# A helical minibinder against an ArsR-type protein

The starting design is a 68-residue minibinder that rests its second and third helices against an HTH arsR-type domain-containing protein from Candidatus Zambryskibacteria.

Target: MPHVSRRRLNQETFDKIFQKLISVLEYAQRKNKFTSVLEEILTATEKIMLAKRVAIVLLLLGDIPQHRISEALIVSPTTVSKMSLQVEIGKYDSIKNISKKEKIDLEKIIWLLLTAGGVLPPRAGGRYWRGKGFKAFLEN

Starting design: DLEREAIRFYERTKREDPEFGERYLRMLEEFERWMREMGYSPDSPEGRELYRNFLAIMALLRSLWKKR

This is the structural model for those sequences.
Amino acid sequence: MPHVSRRRLNQETFDKIFQKLISVLEYAQRKNKFTSVLEEILTATEKIMLAKRVAIVLLLLGDIPQHRISEALIVSPTTVSKMSLQVEIGKYDSIKNISKKEKIDLEKIIWLLLTAGGVLPPRAGGRYWRGKGFKAFLEN
Amino acid sequence: DLEREAIRFYERTKREDPEFGERYLRMLEEFERWMREMGYSPDSPEGRELYRNFLAIMALLRSLWKKR
């Protein structure tokens, strides 16, 4: 079975669907609804996964050892290793440029993931922590 | 057991970098207060996992601190 042939067909269809998503998000941005639309189309798990993916990239760009990233964010070592290679080949250069420009505070991001993203206390009953962490992020 | 590891981590980091050691101690106190408020025993399976995750996060934050 030629996996390559199926991959090409799925890729073209995926690209069309993805462009429609981009169009919806661009319209939402112009209407000050970007966050609302994103929250509507993502599950809680998907939001956590996307936040972790960005955090992993930023930590790798900061030369944090892969095992510390895997343990702290509760992500497989294989995922971190794969993403490390992707950083090296330039896949995340847009995020890299943004991180240089915006002076992103990695400590705040890690703290937010722990409280709002369910990595530590929130997973174990953290409605209280989730509220305080999210508020702290918004105010700093 | 993991409580003692948290204390040993504090003693090591305070010796190596007193400023981070003070930051770590405050974070540990907040974490332990939260565990008591939620009813987690440090000796329970859930409590031990929470301590392990806390220590992993502090090690990561220590690494970020060294990059400053």
């Amino acid at each position: 079975m030629p996996h390559v042939s199926r991959r090409r067909l799925n890729q073209e269809t995926f690209d069309k669907i993805f462009q429609k998503l981009i169009s919806v998000l661009e319209y939402a941005q112009r209407k000050n609804k970007f966050t609302s639309v994103l929250e509507e189309i993502l599950t809680a798990t998907e939001k956590i996964m996307l936040a972790k993916r960005v955090a992993i990239v930023l930590l790798l760009l900061g030369d944090i050892p892969q095992h510390r990233i895997s343990e702290a964010l509760i992500v497989s070592p294989t995922t971190v290793s794969k993403m490390s290679l992707q950083v090296e080949i330039g896949k995340y250069d847009s995020i890299k440029n943004i991180s240089k420009k915006e002076k992103i505070d990695l400590e705040k991001i890690i703290w937010l993931l722990l409280t709002a993203g369910g990595v530590l206390p929130p997973r174990a009953g953290g409605r209280y922590w989730r509220g305080k962490g999210f508020k702290a992020f918004l105010e700093n | 057991d993991l409580e003692r590891e948290a204390i040993r981590f504090y003693e090591r980091t305070k010796r190596e970098d007193p400023e981070f050691g003070e930051r770590y101690l405050r974070m540990l106190e907040e974490f332990e207060r939260w565990m008591r408020e939620m009813g987690y025993s440090p000796d329970s399976p859930e409590g031990r996992e929470l301590y392990r995750n806390f220590l992993a996060i502090m090690a990561l934050l220590r690494s970020l601190w060294k990059k400053r």

On helix 3, binder Ile57, Leu60, Leu61 and Leu64 cover a largely nonpolar surface that includes target Leu59, Ile64, Ala72, Ile110 and Leu114. Binder Arg23 and Arg68 form salt bridges with target Glu107, and binder Trp34 meets target Pro121. All structures and binding effects here are computed estimates that experiments would have to confirm.

## Trial 1: R23Q, A59N, K67H

Binder Arg23 pairs with target Glu107, binder Ala59 touches target Arg68, and binder Lys67 lies against target Asp63 and Ile64. Replacing all three is predicted to weaken binding. No reliable pose emerges, so the loss of the arginine's charge is only a possible cause.

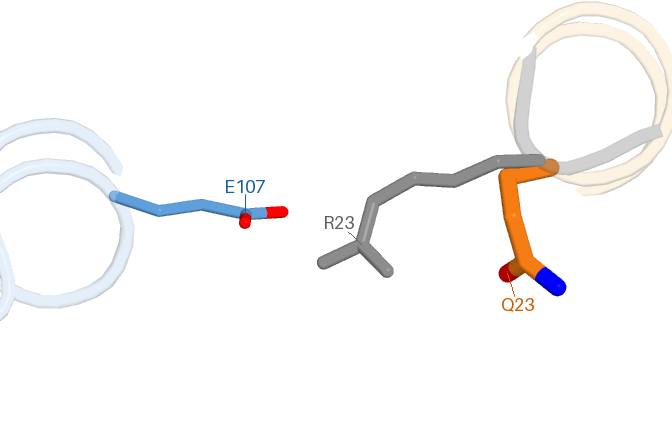
R23Q overlaid on the earlier pose near target Glu107, with the old side chain gray, the new one orange and target residues blue. Throughout, dashed lines are the polar contacts of just the one model drawn; the discussion ignores those that don't recur across predictions.

## Trial 2: M27Y, L61F

Binder Met27, on helix 2, grazes target Glu107, while binder Leu61 contacts target Glu107 and Ile110. The pair is predicted to strengthen binding, making this the current lead. Both new rings reach target Trp111, and the tyrosine also touches target Arg123 and hydrogen-bonds to Glu107. Aromatic packing probably helps, though the substitutions cannot be credited separately.

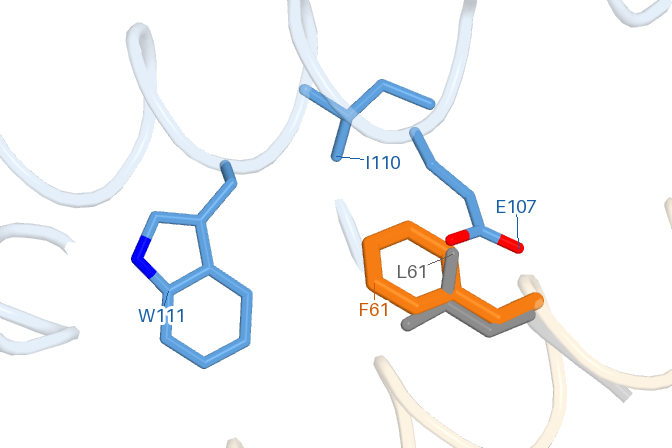
L61F with target Glu107, Ile110 and Trp111.

## Trial 3: F61Y

Binder Phe61, against target Glu107, Ile110 and Trp111, gains a hydroxyl. Predicted binding is about unchanged, and phenylalanine stays. In a shifted pose, the tyrosine hydrogen-bonds to target Glu107 but leaves Trp111, so gains and losses may cancel.

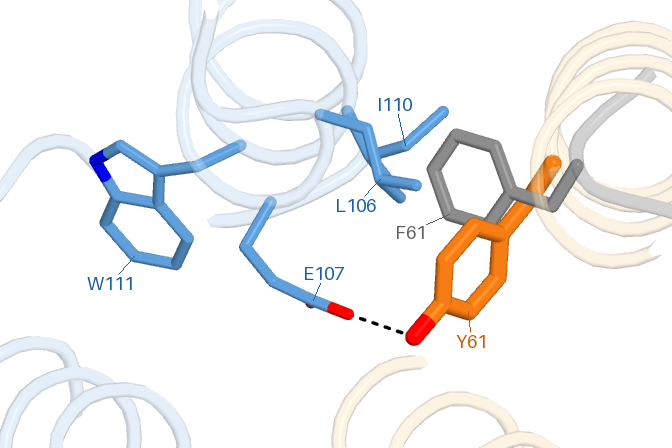
F61Y with target Leu106, Glu107, Ile110 and Trp111.

## Trial 4: Y27L

Binder Tyr27 hydrogen-bonds to target Glu107 and rests on Trp111 and Arg123. With leucine there, the design is predicted to bind more weakly. The pose moves and leucine only brushes target Leu114, suggesting that hydrophobicity alone cannot replace the ring and hydroxyl.

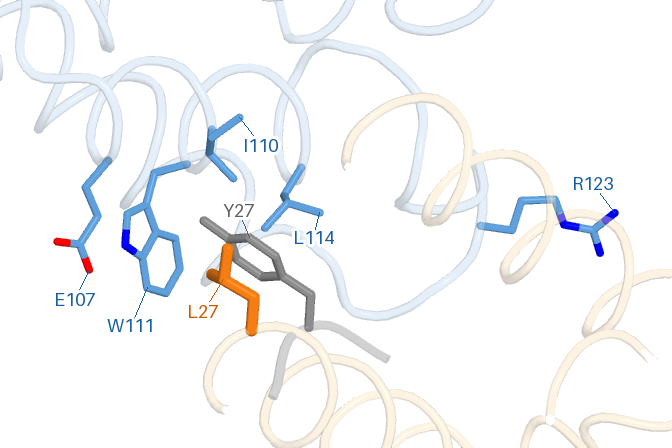
Y27L with target Glu107, Trp111, Leu114 and Arg123.

## Trial 5: N53E, K67Y

On helix 3, binder Asn53 touches target Val119, and binder Lys67 touches target Asp63. The calculation strongly disfavors these substitutions and finds no dependable pose. Placing a charge beside valine could be costly, as could removing a lysine beside aspartate.

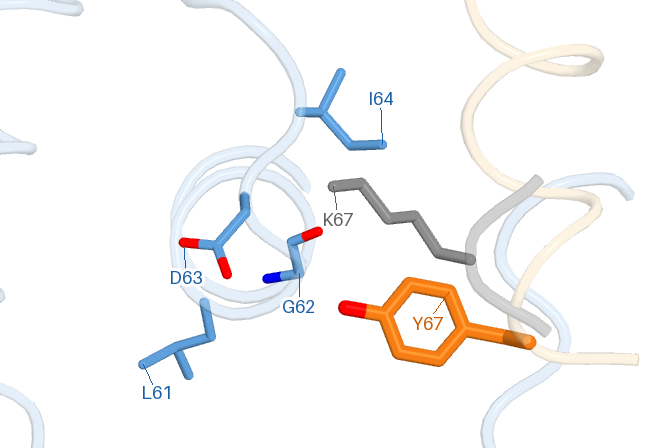
K67Y overlaid on the earlier pose near target Asp63 and Ile64.

## Trial 6: E30Y, W34V, L60F

Binder Glu30 sits at the interface's edge, and Trp34 meets target Pro121. Binder Leu60 nestles among target Leu59, Ile64, Arg68, Ile69, Ala72 and Ile110. This set is predicted to diminish binding sharply, and its placement is uncertain. Phenylalanine may crowd the pocket, or valine may leave the proline uncovered.

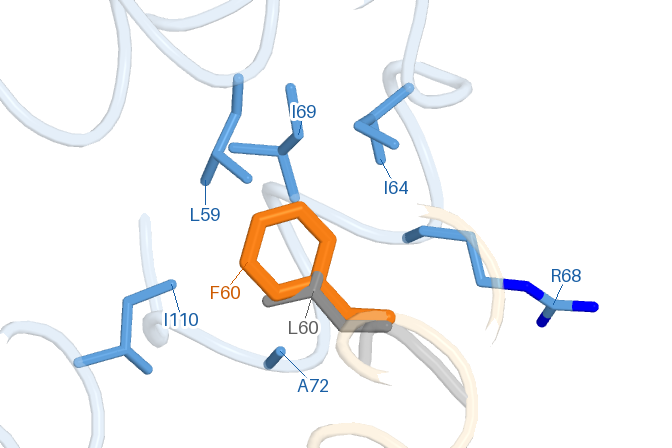
L60F overlaid on the earlier pose among target Leu59, Arg68, Ala72 and Ile110.

## Trial 7: R23Y, E30D

Binder Arg23 forms a salt bridge with target Glu107, while binder Glu30 skims target Trp111, Pro121 and Arg123. The variant is less likely to bind, by the model. The new tyrosine hydrogen-bonds to target Glu107, but binder Tyr27 and Trp65 stop doing so. Poorer pairing with that carboxylate is a plausible cause.

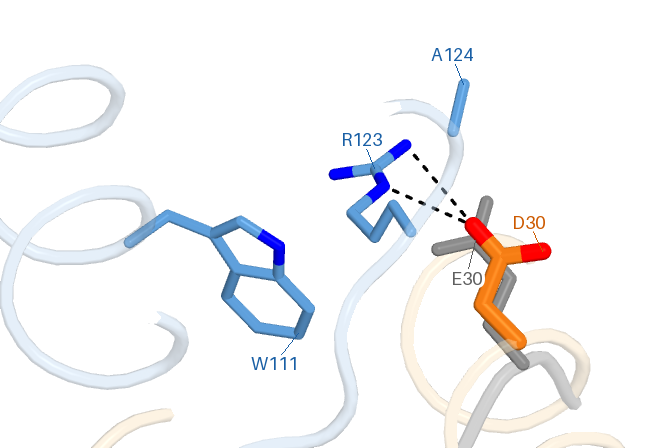
E30D with target Trp111, Arg123 and Ala124.

## Trial 8: L64N

Binder Leu64 sits against target Leu59, Ile64 and Leu106. Asparagine here is predicted to weaken binding. The model settles on no clear pose, probably because a polar amide suits this hydrocarbon patch poorly.

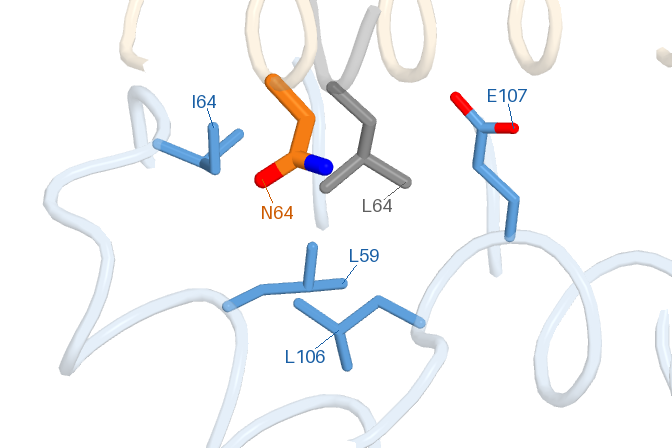
L64N with target Leu59, Ile64 and Leu106.

## Trial 9: Y27M, K67S

Binder Tyr27 engages target Glu107, Trp111 and Arg123, and binder Lys67 contacts target Asp63. The substituted design is predicted to bind far more weakly, with no trustworthy pose. Losing the tyrosine fits trial 4, although the shorter serine may contribute.

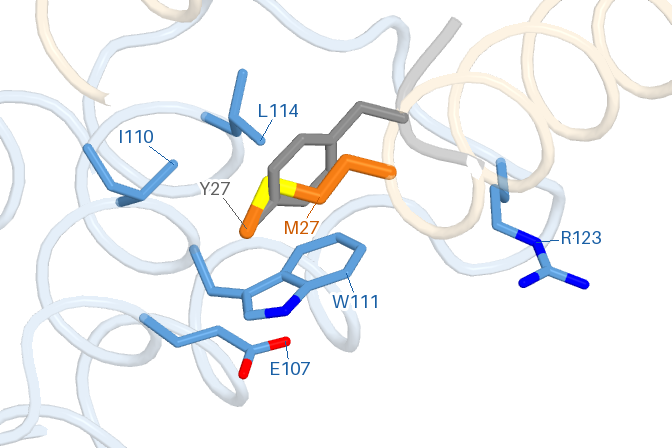
Y27M with target Glu107, Trp111 and Arg123.

## Trial 10: L64I

Binder Leu64, on target Leu59, Ile64 and Leu106, becomes its beta-branched isomer. This is predicted to boost binding and is carried forward. The isoleucine keeps the first two contacts, while binder Asn53 and Lys67 gain hydrogen bonds to the backbone of target Val119 and Asp63, respectively. The benefit may come from subtly better seating of the helix.

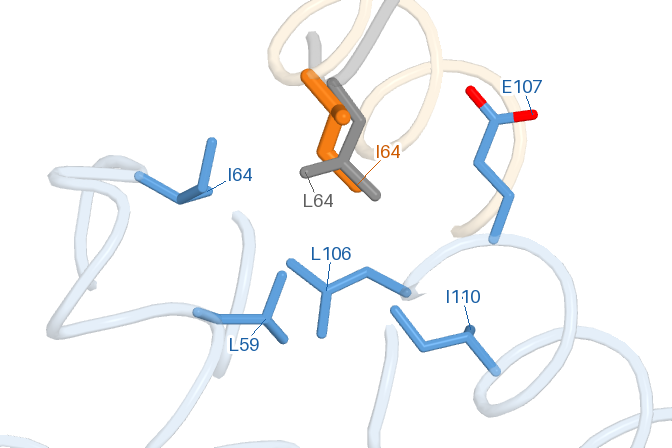
L64I with target Leu59, Ile64 and Leu106.

## Trial 11: Y27A, A59K, I64W

Binder Tyr27 meets target Glu107 and Trp111, binder Ala59 meets target Arg68, and binder Ile64 meets target Leu59 and Ile64. The combination is disfavored by the calculation. In an altered pose, alanine loses the tyrosine's contacts, lysine approaches the like-charged target Arg68, and tryptophan misses target Leu59. Any of these could be responsible.

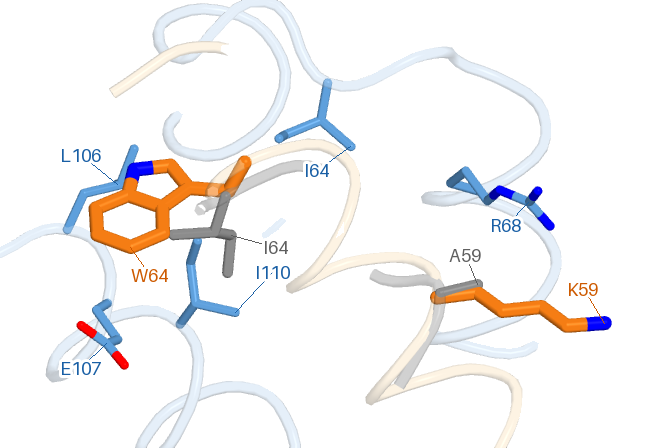
I64W and A59K near target Ile64, Arg68 and Leu106, with the old binder overlaid on the new pose.

## Trial 12: F31K, F61R

Binder Phe31 covers target Trp111 and Leu114, while binder Phe61 covers target Glu107, Ile110 and Trp111. By the model, this variant is much less likely to bind. It has no credible pose, plausibly because burying charges around the target's tryptophan is expensive.

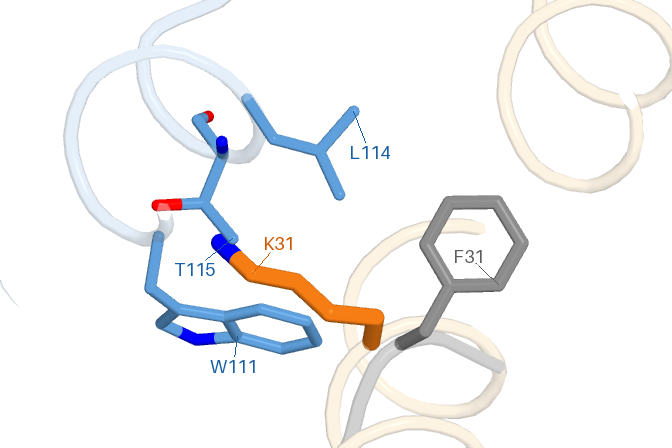
F31K overlaid on the earlier pose near target Trp111, Leu114 and Thr115.

## Trial 13: I57F, L60R, F61I

Binder Ile57, Leu60 and Phe61 converge on target Ile110, and the first two also touch target Ala72. Changing them together is predicted to weaken binding greatly, leaving the pose unresolved. Arginine in a mostly nonpolar pocket is a likely culprit, though both neighbors change shape too.

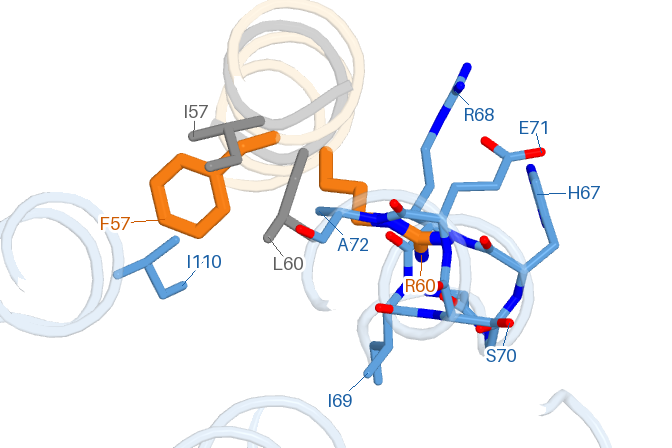
L60R and I57F overlaid on the earlier pose near target Arg68, Ala72 and Ile110.

## Trial 14: Y40H, I57P, S63G

Binder Tyr40, in a loop, has no lasting contact. Binder Ile57 touches target Ala72, Ile110 and Leu114, and binder Ser63 touches target Ile64. The calculation heavily disfavors the set and cannot place it reliably. Proline and glycine may both destabilize helix 3.

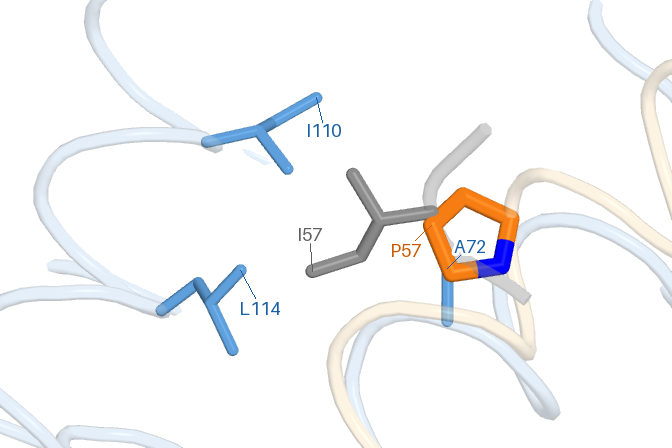
I57P overlaid on the earlier pose near target Ala72, Ile110 and Leu114.

## Trial 15: E49Q, A59Q

On helix 3, binder Glu49 grazes target Leu120, and binder Ala59 abuts target Arg68. The variant is predicted to bind more tightly and becomes the current lead. Binder Gln49 makes no persistent contact, Gln59 stays against target Arg68, and binder Glu30 gains a salt bridge with target Arg123. A neutral amide may suit the neighboring arginine, but its effect is not isolated.

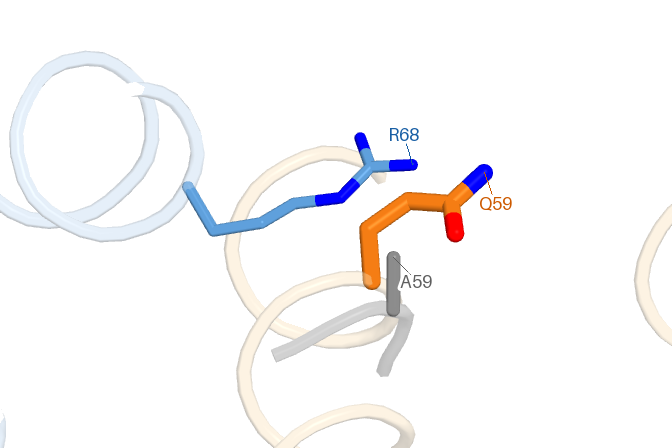
A59Q with target Arg68.

## Trial 16: Y40F, I57V, S63E

Binder Tyr40 lacks a steady partner, Ile57 now contacts target Leu114 and Leu120, and binder Ser63 contacts target Ile64. The calculation favors these substitutions, and all are kept. Phenylalanine brushes target Trp129, valine retains both contacts, and glutamate adds target Pro65. Wider coverage at both ends may explain the gain.

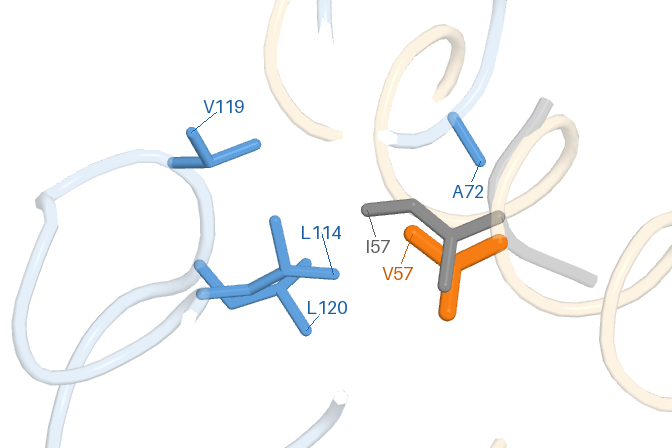
I57V with target Ala72, Leu114, Val119 and Leu120.

## Trial 17: G39A, A56L, W65R

Binder Gly39 lies in a loop without stable contacts, Ala56 touches target Glu71, and binder Trp65 skims target Glu107. The changes are predicted to diminish binding severely. Leucine touches target Glu71 and Ala72, but the pose shifts, separating binder Gln59 and Leu60 from target Arg68 and Ile69, respectively. Added bulk or a strained loop may outweigh a new salt bridge from binder Glu63 to target Arg68.

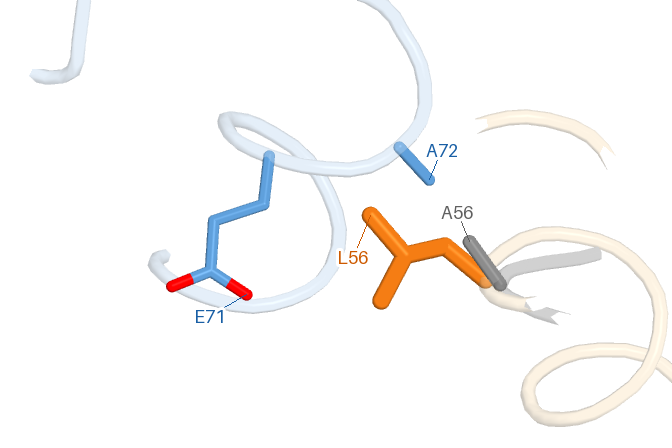
A56L with target Glu71 and Ala72.

## Trial 18: F9R, K14R, Q49E

Binder Phe9 and Lys14, on helix 1, have no regular contact with the target, and neither does Gln49. This variant is more likely to bind, by the model, and takes over as the current lead. The restored Glu49 forms a salt bridge with target Arg130, and binder Glu30 hydrogen-bonds to target Trp111. These may help, but the contacts do not explain why the same glutamate lacks that bridge before trial 15.

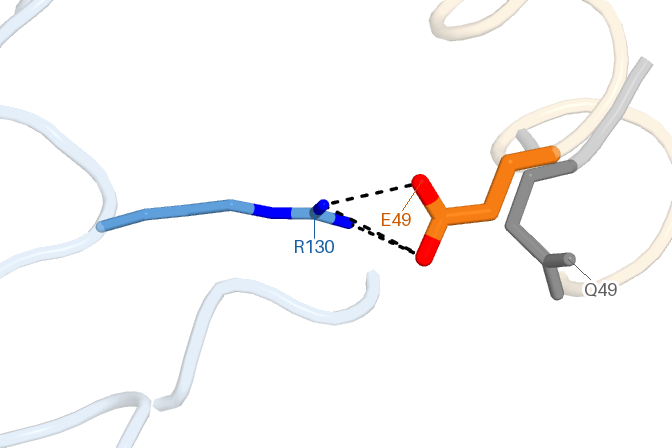
Q49E with target Arg130.

## Trial 19: Y27F, A56V, F61L

Binder Tyr27 hydrogen-bonds to target Glu107, binder Ala56 meets target Glu71 and Ala72, and binder Phe61 covers target Glu107, Ile110 and Trp111. The resulting design is predicted to bind much more weakly. Valine keeps alanine's contacts, but the hydrogen bond disappears and leucine misses target Trp111. Both losses probably matter, and crowding by valine remains possible.

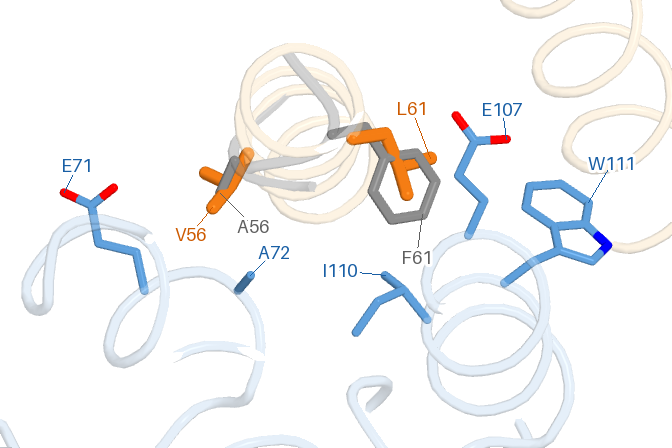
F61L and A56V with target Glu71, Ala72, Glu107, Ile110 and Trp111.

## The final design and what the target wants

The best design comes from trial 18 and is predicted to bind far more tightly than the start. It carries F9R, K14R, M27Y, Y40F, I57V, A59Q, L61F, S63E and L64I.

Final design: DLEREAIRRYERTRREDPEFGERYLRYLEEFERWMREMGFSPDSPEGRELYRNFLAVMQLFREIWKKR

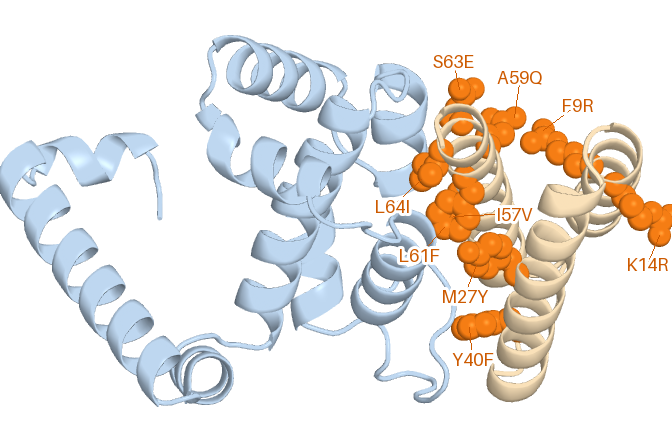
The final complex, with the target pale blue, the binder pale orange and side chains that differ from the start as orange spheres.

The predictions favor a nonpolar stripe on helix 3, with valine or isoleucine at binder position 57, leucine at 60 and isoleucine at 64. Beside it, binder Tyr27 and Phe61 bring rings against target Trp111, with the tyrosine hydroxyl reaching target Glu107. Binder Phe31, Trp34, Met38 and Phe40 extend the nonpolar cover over the target loop from Leu120 to Trp129.

At the rim, the favored design pairs binder Arg23, Glu30 and Glu49 with the opposite charges of target Glu107, Arg123 and Arg130. Binder Asn53, Gln59 and Lys67 add hydrogen bonds.

Single substitutions argue against leucine at binder position 27 and asparagine at 64. Less directly, the combined trials suggest avoiding charges at 31, 60 and 61, extra bulk at 56 and 60, a positive charge at 59, and proline or glycine within helix 3.